The target is dihydroneopterin aldolase from Lecanorineae.

Target sequence: MPMDTISLRNFHMTAVIGPDAWNRPGKSQPILLTLKLLIDTTSAGTSDEIAHTFSYGQMCNDTTLLSDGHFRSIDELTTNLVGIALAKNWPGESLQISCVAPKALLRVEGGLGRDITLRKQWIESQTTRQQIWGWERHAWLVKKLKVACIIGVNPHERLEKQQVTINLEVVGAQGKDEEDGKEQNGEGKAPWATLVSRVCSVVERSEFQTLEALATLIARTCLEDFPIPQITVSTEKPSALTFVEGAGVEITRDRSFLNH

Starting nanobody, numbered sequentially along its chain: QVQLQESGGGLVQAGGSLRLSCAASGSTSDFDNMGWYRQAPGKEREFVATITSSGFANYADSVKGRFTISRDNAKNTVYLQMNSLKPEDTAVYYCAVTLETYGDTRYFTAYWGQGTQVTVSS

In silico complex, binder last:
């Protein structure tokens, strides 16, 4: 079903979201928010209250309430945004949030990302029917981690390190399992800095001929060493091919992979 | 069912103080965010302050330095201490809380109080 979209792309703000890339507490850092609100144009039951009085200007004003805020993590920041959206009765059928902290992690050129998709749903209790915003999907992203290693089959590639670009996406568990993971992983970016350091360590020492083998090592390392239910690993090296800037592989693995 | 009971509103002279309270009941889980919003006649509802379960507070610029939000997690109660009140603070003040629930899917709900009138005379 086609739907209208109201969006803010790369809303720039600053906030404290836990320790910075140098592990210093209380430091404000840049935050980029992209918000997409999907509005159903067939709104016969709610049209006067929703559709045409809410705008991206209102969304922007409400989002500004987070500016210069102090949060323990990106997760706390995004939870506060959802709280504001609920309290302000934002319209629409779905809210997509992309929160990027571009300076959160050393060696990660694109920063640490948090993607959340919420969908409006109805639940029924014993006495009432209530509208909620349910989590449809959520993920953490490590964007453009840069690591030098030996990679490739060609003789010249065996002699000199190449800078590999690594993207990681960790899709979170749903429902009860996510609450368990939240309890175990309550600190903001400290677990991600540790994960990045571990990945750098294993990649720097690797000498694989193929990007698939490298991506597989990264996926196994993350799944074995961290409480991650599933990970998508993208690896790309500079291409010697005349027609491309880089060559890459993307794989997705879950914990069942560890039994093989 | 979550229920919110607001108290502490009333009439006060400019420069005076009021303390609002909002007790939340009917949930077996701790609330994530608790906060205050206000609406003056003929104006849109405006954010005043929120406080997270870990105690981190955020304020609208118009109230920074004058208002203090706090919460008592054992009582599921949020407070707004309003000092140095001005006539432009006159509004109905609404308590809002959010609850994050984990079931077959994770979801958020918000609950609102009925509002309490605060009137600041010049």
């Amino acid at each position: 079903m086609p739907m209208d979209t109201i969006s803010l792309r790369n809303f720039h703000m600053t906030a404290v979201i836990g320790p910075d890339a140098w592990n210093r507490p209380g430091k404000s850092q840049p935050i980029l928010l992209t918000l997409k609100l999907l509005i159903d144009t067939t709104s016969a039951g709610t049209s006067d209250e929703i559709a045409h009085t809410f705008s991206y200007g209102q969304m922007c004003n409400d989002t500004t309430l987070l500016s210069d805020g102090h949060f323990r993590s990106i997760d706390e920041l995004t939870t506060n945004l959802v709280g504001i959206a609920l309290a302000k009765n934002w319209p629409g059928e779905s809210l997509q949030i992309s929160c990027v902290a571009p300076k959160a992690l050393l060696r990660v050129e694109g920063g640490l990302g948090r993607d959340i998709t919420l969908r409006k749903q109805w639940i029924e209790s014993q006495t009432t029917r209530q509208q909620i915003w349910g989590w449809e999907r959520h993920a953490w992203l490590v964007k453009k981690l840069k690591v030098a290693c030996i990679i490739g089959v060609n003789p010249h590639e065996r002699l000199e390190k190449q800078q590999v670009t690594i993207n990681l996406e960790v899709v979170g568990a749903q429902g009860k399992d996510e609450e368990d993971g939240k309890e175990q992983n309550g600190e903001g970016k400290a677990p991600w800095a540790t994960l990045v350091s571990r990945v750098c360590s294993v990649v720097e020492r690797s000498e694989f001929q193929t990007l698939e083998a490298l991506a597989t090592l990264i996926a196994r390392t993350c799944l074995e060493d961290f409480p991650i239910p599933q990970i998508t690993v993208s690896t790309e090296k500079p291409s010697a091919l005349t027609f491309v800037e880089g060559a890459g592989v993307e794989i997705t693995r879950d914990r069942s992979f560890l039994n093989h | 069912q979550v229920q919110l009971q607001e108290s502490g509103g009333g009439l006060v002279q400019a420069g005076g103080s009021l303390r609002l309270s909002c007790a939340a009941s009917g949930s077996t889980s701790d609330f994530d965010n608790m906060g205050w919003y206000r609406q003056a006649p003929g104006k849109e509802r405006e954010f005043v302050a929120t406080i997270t379960s870990s105690g981190f507070a955020n304020y609208a610029d118009s109230v920074k330095g004058r208002f203090t939000i706090s919460r008592d997690n054992a009582k599921n109660t949020v407070y707004l201490q309003m000092n140095s009140l001005k006539p432009e603070d006159t509004a109905v003040y609404y308590c809002a809380v959010t609850l994050e629930t984990y079931g077959d899917t994770r979801y958020f709900t918000a609950y609102w109080g009925q509002g309490t009138q605060v009137t600041v005379s010049s």

Every structure and every binding outcome described here is computed by a model; none has been measured in an experiment.

## Candidate 1: F108E + Y111P

The starting design is the first running best. Both replacements fall in its CDR3 loop: Phe108 becomes glutamate and Tyr111 becomes proline. Does the interface tolerate them?

Prediction: binding is far weaker, and the running best stays as it is. In the running best, binder Phe108 lies against target Thr79, Val82 and Leu86, and its backbone pairs with that of Trp133. Tyr111 touches target Gln130. The new contacts cannot be modelled with confidence. A likely factor is the negative charge brought to a largely nonpolar patch, though the pair is not separated.

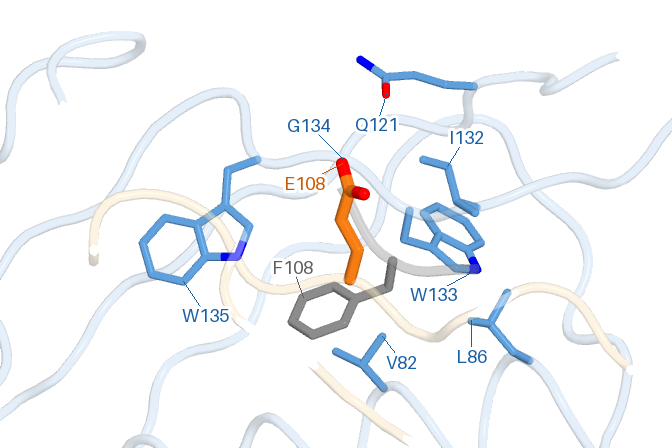
F108E, with the old side chain in gray, the new one in orange and target residues including Val82, Leu86 and Trp133 in blue. Each close-up shows one of several predicted models, with close polar atoms joined by dashes; the description keeps to bonds found in a majority of the models.

## Candidate 2: F56K + Y102K + Y107V

Here Phe56 in CDR2 and Tyr102 in CDR3 both become lysine, while Tyr107 in CDR3 becomes valine. What happens when three aromatic side chains go at once?

Prediction: the modelled interface deteriorates, so the running best is kept. Phe56 sits against target Gly69, His70 and Phe71; Tyr102 against Gly175, Glu178 and Glu179; Tyr107 against Ile123 and Ile132. No reliable placement emerges for the replacements. Lysine could suit the two glutamates, but the lost aromatic surface may cost more.

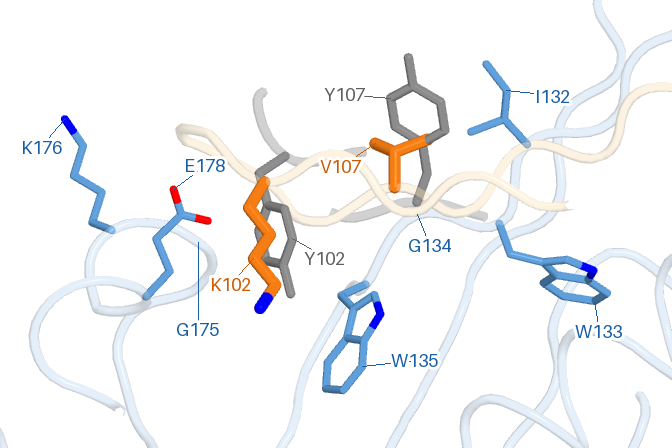
Y107V and Y102K beside target residues including Ile132, Trp135, Gly175 and Glu178.

## Candidate 3: S54Q + F56H

Two CDR2 positions change: Ser54 becomes glutamine and Phe56 becomes histidine. Can longer or more polar side chains serve here?

Prediction: binding is weaker, and this candidate is not carried forward. Binder Ser54 hydrogen-bonds to target Arg72 and Glu76, while Phe56 covers Gly69, His70 and Phe71. The model gives no dependable contacts for Gln54 or His56. Histidine is more polar than phenylalanine, which may suit Phe71 less well, but the share of each replacement is unknown.

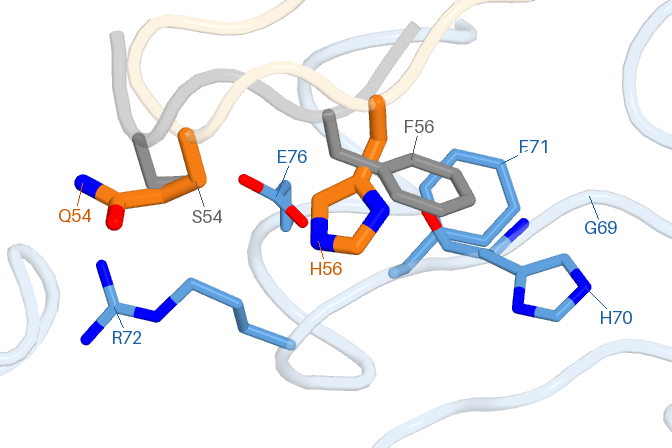
F56H and S54Q near target Gly69, Phe71, Arg72 and Glu76.

## Candidate 4: F56L

Now Phe56 in CDR2 changes alone, to leucine. Is the aromatic ring essential, or will another nonpolar side chain do?

Prediction: binding is about the same, and the running best remains in place. Phe56 touches target Gly69, His70 and Phe71; Leu56 keeps only the contact with Phe71. That nonpolar contact may be enough to hold the predicted level.

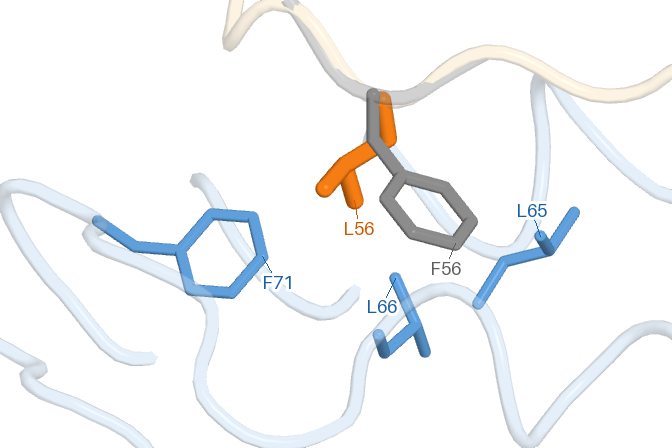
F56L near target Leu65, Leu66 and Phe71, with the old binder laid onto the new pose.

## Candidate 5: Y107Q

In CDR3, Tyr107 becomes glutamine, with nothing else altered. How does a polar, non-aromatic side chain fare?

Prediction: the modelled interface deteriorates, and the replacement is dropped. Tyr107 of the binder rests against two nonpolar target residues, Ile123 and Ile132. Contacts for Gln107 are not resolved with confidence. Glutamine probably makes a poorer partner for the isoleucines than tyrosine's ring.

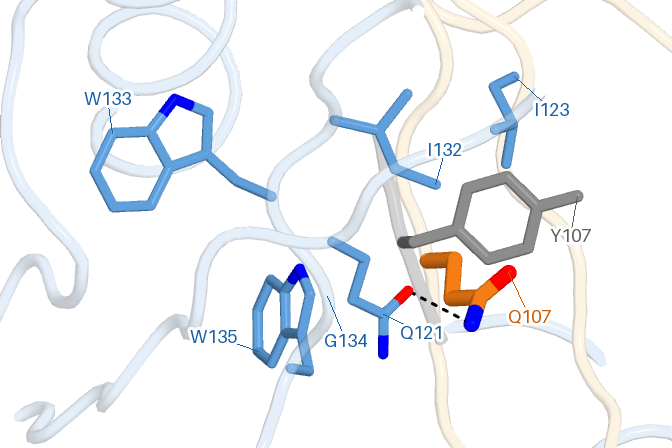
Y107Q near target Ile123, Ile132, Trp133 and Trp135.

## Candidate 6: D104Y

Asp104, also in CDR3, becomes tyrosine. Would a large aromatic residue add useful surface here?

Prediction: binding is weaker, leaving the running best unchanged. Asp104 only just reaches target Gly175, and no trustworthy contact is modelled for Tyr104. With so little contact before and none resolved after, the contacts do not explain the loss.

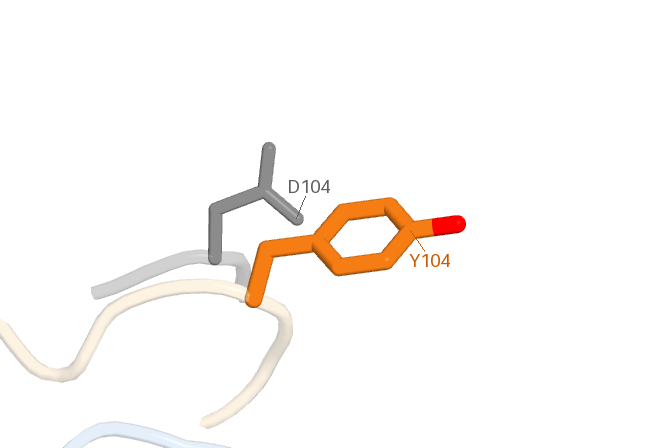
D104Y, where no target residue is close enough to be drawn.

## Candidate 7: T105R + F108M

Two CDR3 residues change together: Thr105 becomes arginine and Phe108 becomes methionine. What does a long charged side chain do alongside a flexible nonpolar one?

Prediction: binding is far stronger, and this candidate becomes the running best. Thr105 made only marginal contact with target Gln121, Trp135 and Gly175. The side chain of Arg105 now hydrogen-bonds to the backbone of Glu136 and also touches Gln174. Met108 meets Val82, Leu86 and Trp135 and keeps the backbone pairing with Trp133. Elsewhere, binder Arg106 gains a salt bridge with Asp75 and a hydrogen bond to Thr79. Arginine's greater reach may help, but the two replacements cannot be credited separately.

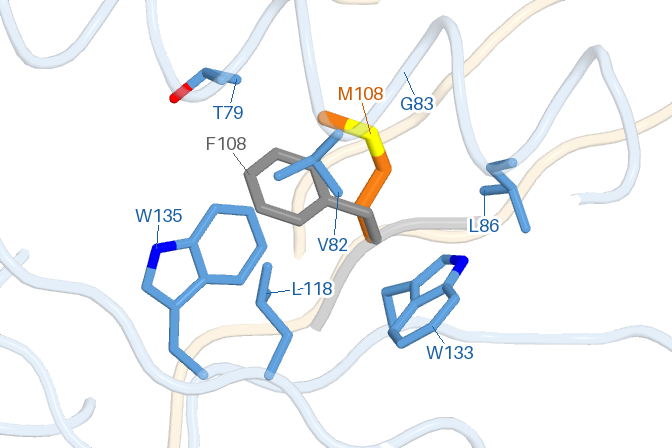
F108M among target residues including Val82, Leu86, Trp133 and Trp135.

## Candidate 8: D104P + M108Y

On the new running best, Asp104 becomes proline and Met108 becomes tyrosine, both in CDR3. Does an aromatic residue at 108 work in this setting?

Prediction: the modelled interface deteriorates sharply, so the running best is retained. Tyr108 keeps the backbone pairing with Trp133, still touches Val82 and Trp135, and adds Thr79 and Leu118. Pro104 has no steady contact. Meanwhile, binder Tyr102 loses its contacts with Gly175 and Glu179 and its hydrogen bond to Lys182. Those losses may contribute, but they do not show which replacement is responsible.

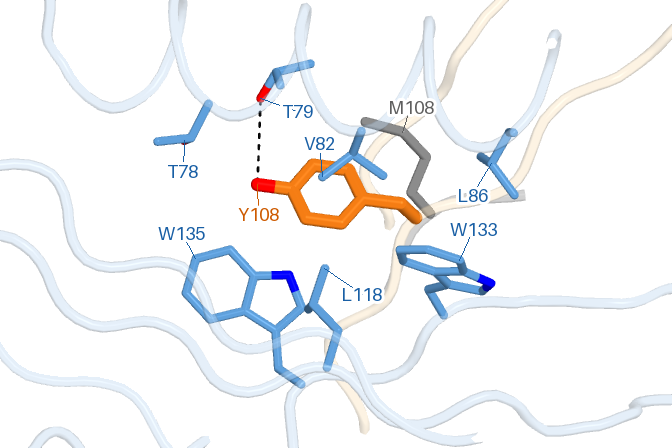
M108Y near target Thr79, Val82, Leu118, Trp133 and Trp135.

## Candidate 9: N58D + Y102R + M108Y

Asn58 in CDR2 becomes aspartate; in CDR3, Tyr102 becomes arginine and Met108 becomes tyrosine. Can this combination accommodate Tyr108?

Prediction: binding is stronger, and all three replacements are carried forward. Asn58 scarcely met target Leu65, whereas Asp58 contacts it and forms a salt bridge with Lys88, despite the like charge of nearby Asp62. Arg102 makes only slight contact with Glu179, less than Tyr102 made. Tyr108 touches Val82, Leu86, Leu118 and Trp135 and retains the backbone pairing with Trp133. The binder also shifts on the target. The new opposite-charge pair is a plausible contributor, not a proven cause.

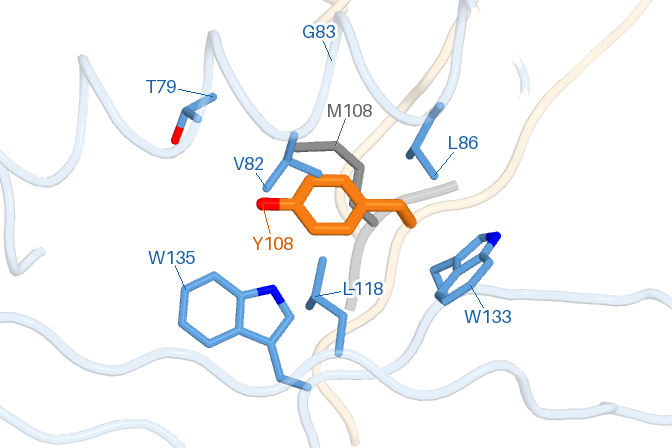
M108Y near target Val82, Leu86, Leu118, Trp133 and Trp135.

## Candidate 10: S54N + D58N

Two CDR2 residues become asparagine: Ser54 and Asp58. Can neutral amides stand in for both?

Prediction: binding is far weaker, and the running best stands. Ser54 had hydrogen-bonded to target Asn80, including through its own backbone; Asn54 just grazes Arg72 and Glu76. Asn58 lacks the salt bridge with Lys88 and has only slight contact with Leu65. The pose shifts as well. Losing the charge at 58 may matter, though the effect of S54N is not isolated.

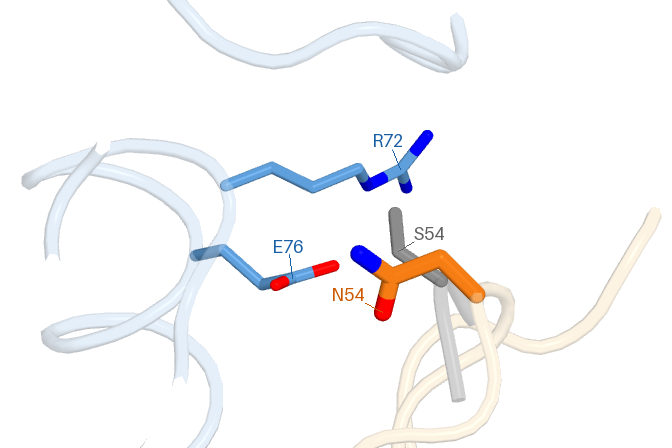
S54N near target Arg72 and Glu76, with the old binder laid onto the new pose.

## Candidate 11: D58L + Y108N

Asp58 in CDR2 becomes leucine and Tyr108 in CDR3 becomes asparagine. What if one position loses its charge and the other its ring?

Prediction: the modelled interface deteriorates greatly, and neither replacement is kept. Asp58 pairs with target Lys88, while Tyr108 lies among Val82, Leu86, Leu118 and Trp135. The new side chains have no contacts that can be trusted. Leucine cannot form the salt bridge, and asparagine offers less nonpolar surface; either loss could contribute.

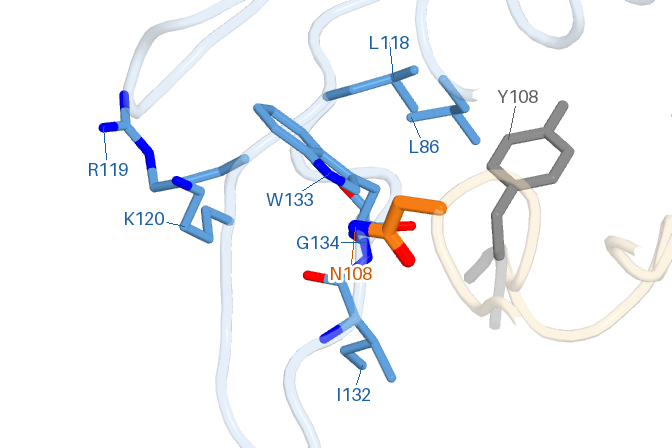
Y108N near target Leu86, Leu118, Ile132 and Trp133, with the variant laid onto the earlier design's pose.

## Candidate 12: D32V

Asp32 in CDR1 becomes valine, alone. Does the interface need a charge here?

Prediction: binding is stronger, and D32V joins the running best. Both Asp32 and Val32 touch target Thr79. Elsewhere, binder Phe56 gains contact with Asn80, and Tyr108 with Trp133. Removing a charge that had no modelled charged partner may help.

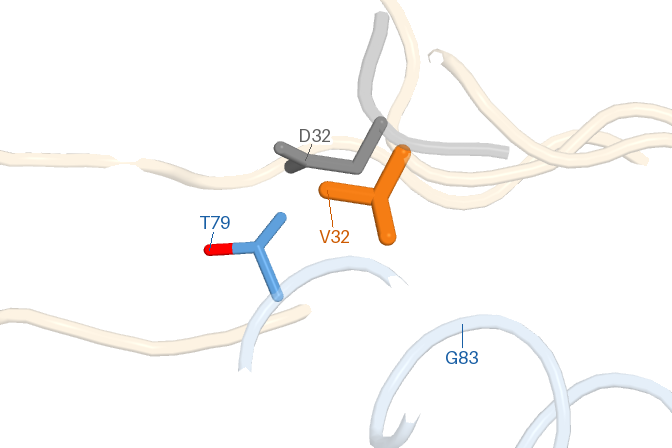
D32V near target Thr79 and Gly83.

## Candidate 13: F56G + Y108F

Phe56 in CDR2 becomes glycine, and Tyr108 in CDR3 becomes phenylalanine. How much do a whole side chain and a single hydroxyl matter?

Prediction: binding is weaker, so the running best holds. Phe56 contacted target Leu66, Gly69, Phe71 and Asn80; Gly56 hardly meets Leu65. Phe108 keeps most of the nonpolar contacts and the backbone pairing with Trp133, but loses the hydrogen bond to Trp135. The lost bulk at 56 is one likely factor, with the missing hydroxyl another possibility.

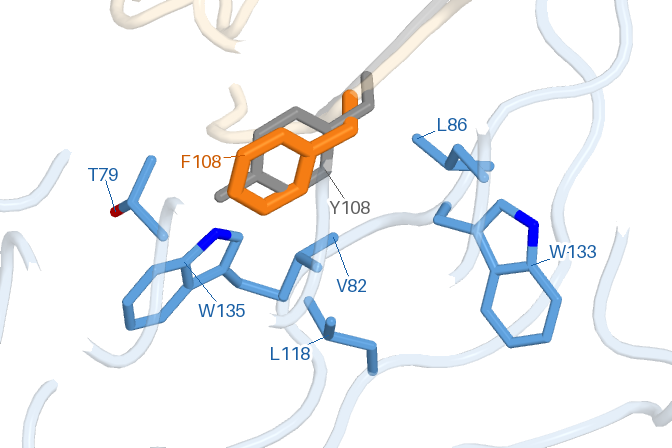
Y108F near target Val82, Leu86, Leu118, Trp133 and Trp135.

## Candidate 14: D104P

In CDR3, Asp104 becomes proline, this time alone. Is a rigid, uncharged residue acceptable?

Prediction: binding is essentially unchanged, and the running best is not replaced. Asp104 comes only marginally near target Gly175 and Lys176; Pro104 does much the same, also nearing Gln174. Such slight contact on both sides fits the small effect.

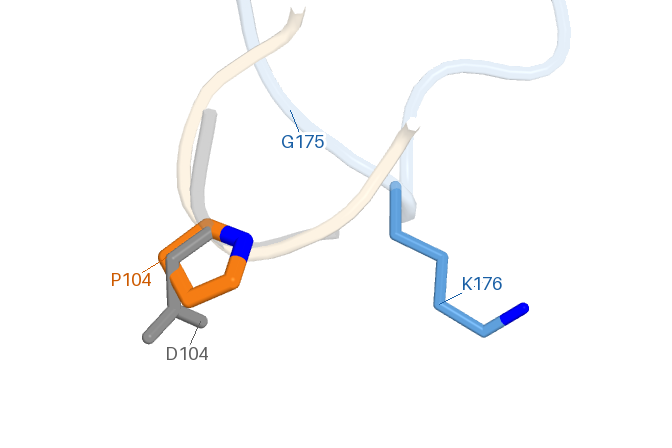
D104P near target Gly175 and Lys176.

## Candidate 15: D58R + G103W

Asp58 in CDR2 becomes arginine, and Gly103 in CDR3 becomes tryptophan. Can new hydrogen bonds or added bulk make up for a reversed charge?

Prediction: the modelled interface deteriorates severely, and the running best is unchanged. Arg58 gains side-chain hydrogen bonds to the backbone of target Leu65 and Ser67, but the salt bridge with Lys88 is gone. Trp103 merely brushes Lys176, and the pose shifts. Putting a positive charge where one faced Lys88 is a plausible problem, although G103W may also contribute.

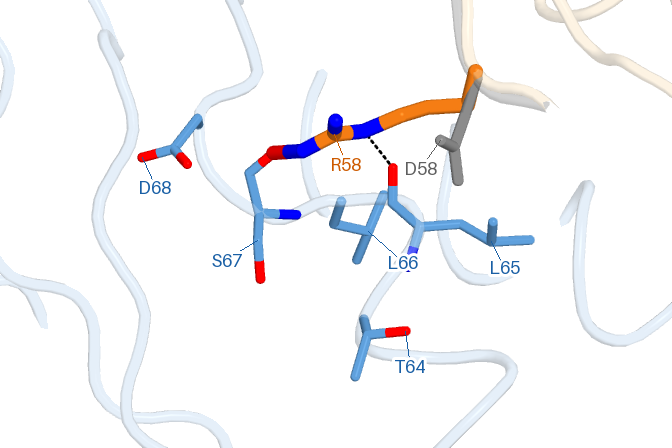
D58R near target Leu65, Leu66 and Ser67, with the old binder laid onto the new pose.

## Candidate 16: R105Y

Arg105 in CDR3 becomes tyrosine. Does this position depend on a positive charge?

Prediction: binding holds level, and arginine stays in the running best. Arg105 hydrogen-bonds to target Gln121; Tyr105 instead rests against Gln174. One contact may roughly offset the other.

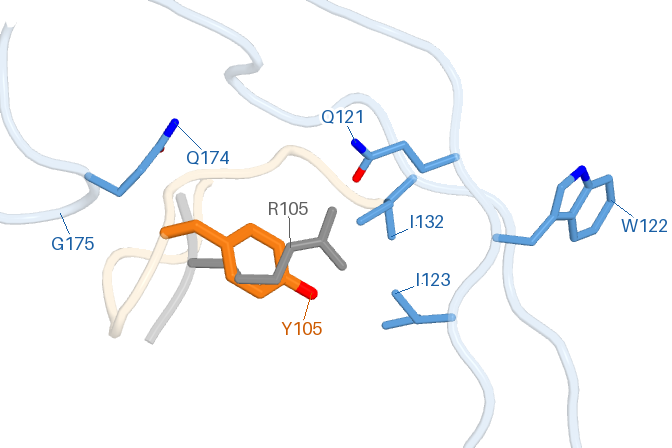
R105Y near target Gln121, Trp122, Gln174 and Gly175.

## Candidate 17: T98R + D104H

Both replacements are in CDR3: Thr98 becomes arginine and Asp104 becomes histidine. Do larger side chains bring an advantage?

Prediction: there is no clear change, and the running best is kept. Arg98 makes firmer contact with target Leu86 than Thr98 did, while His104 remains at the margin near Gln174 and Gly175. Binder Thr109 loses its contact with Ile132, which may offset the gain at 98.

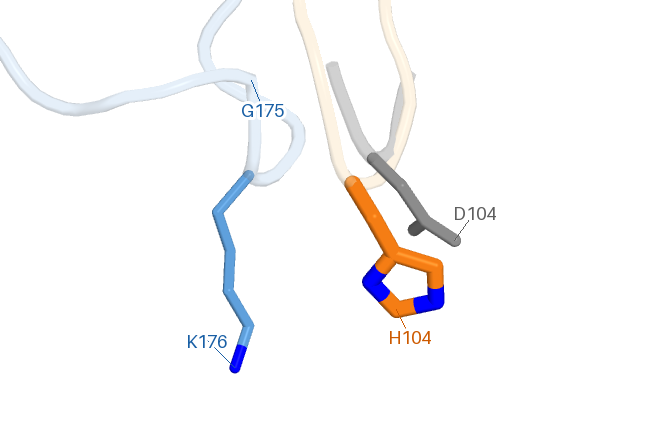
D104H near target Gly175 and Lys176.

## The overall best

The best candidate overall is the one formed when D32V joined the running best. Relative to the start it carries D32V + N58D + Y102R + T105R + F108Y, and its predicted binding is far stronger.

Final sequence: QVQLQESGGGLVQAGGSLRLSCAASGSTSDFVNMGWYRQAPGKEREFVATITSSGFADYADSVKGRFTISRDNAKNTVYLQMNSLKPEDTAVYYCAVTLETRGDRRYYTAYWGQGTQVTVSS

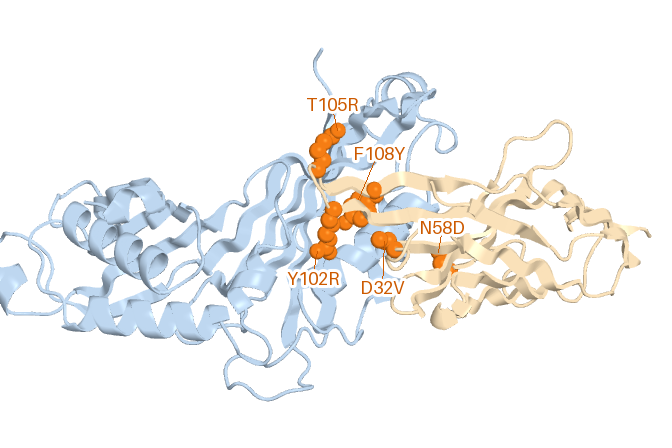
The whole final complex, with the target in pale blue, the binder in pale orange and the side chains that differ from the start as orange spheres.

## What this target wants from a binder

The predictions favor a large, mainly nonpolar residue at binder position 108, against target Val82, Leu86, Leu118, Trp133 and Trp135. Tyrosine serves in the final design, but its effect depends on the accompanying replacements. Glutamate and asparagine appear only in much weaker candidates, each with a second change. At 107, tyrosine suits Ile123 and Ile132; glutamine alone weakens predicted binding.

At 56, keep nonpolar bulk near Phe71: leucine alone matches phenylalanine, while lysine, histidine and glycine occur in weaker combinations. At 58, aspartate can pair with Lys88. Asparagine, leucine and arginine all accompany large losses, though never alone. Serine at 54 is the safer choice, since neither glutamine nor asparagine was tested by itself.

Valine is favored over aspartate at 32, near Thr79. Position 105 accepts arginine or tyrosine. At 104, proline is neutral alone in the later design, but tyrosine is unfavorable in the starting one. The benefit of arginine at 102 remains unresolved. Above all, avoid giving up the nonpolar contacts at 56, 107 and 108 or the negative charge at 58 without a modelled replacement for what they provide.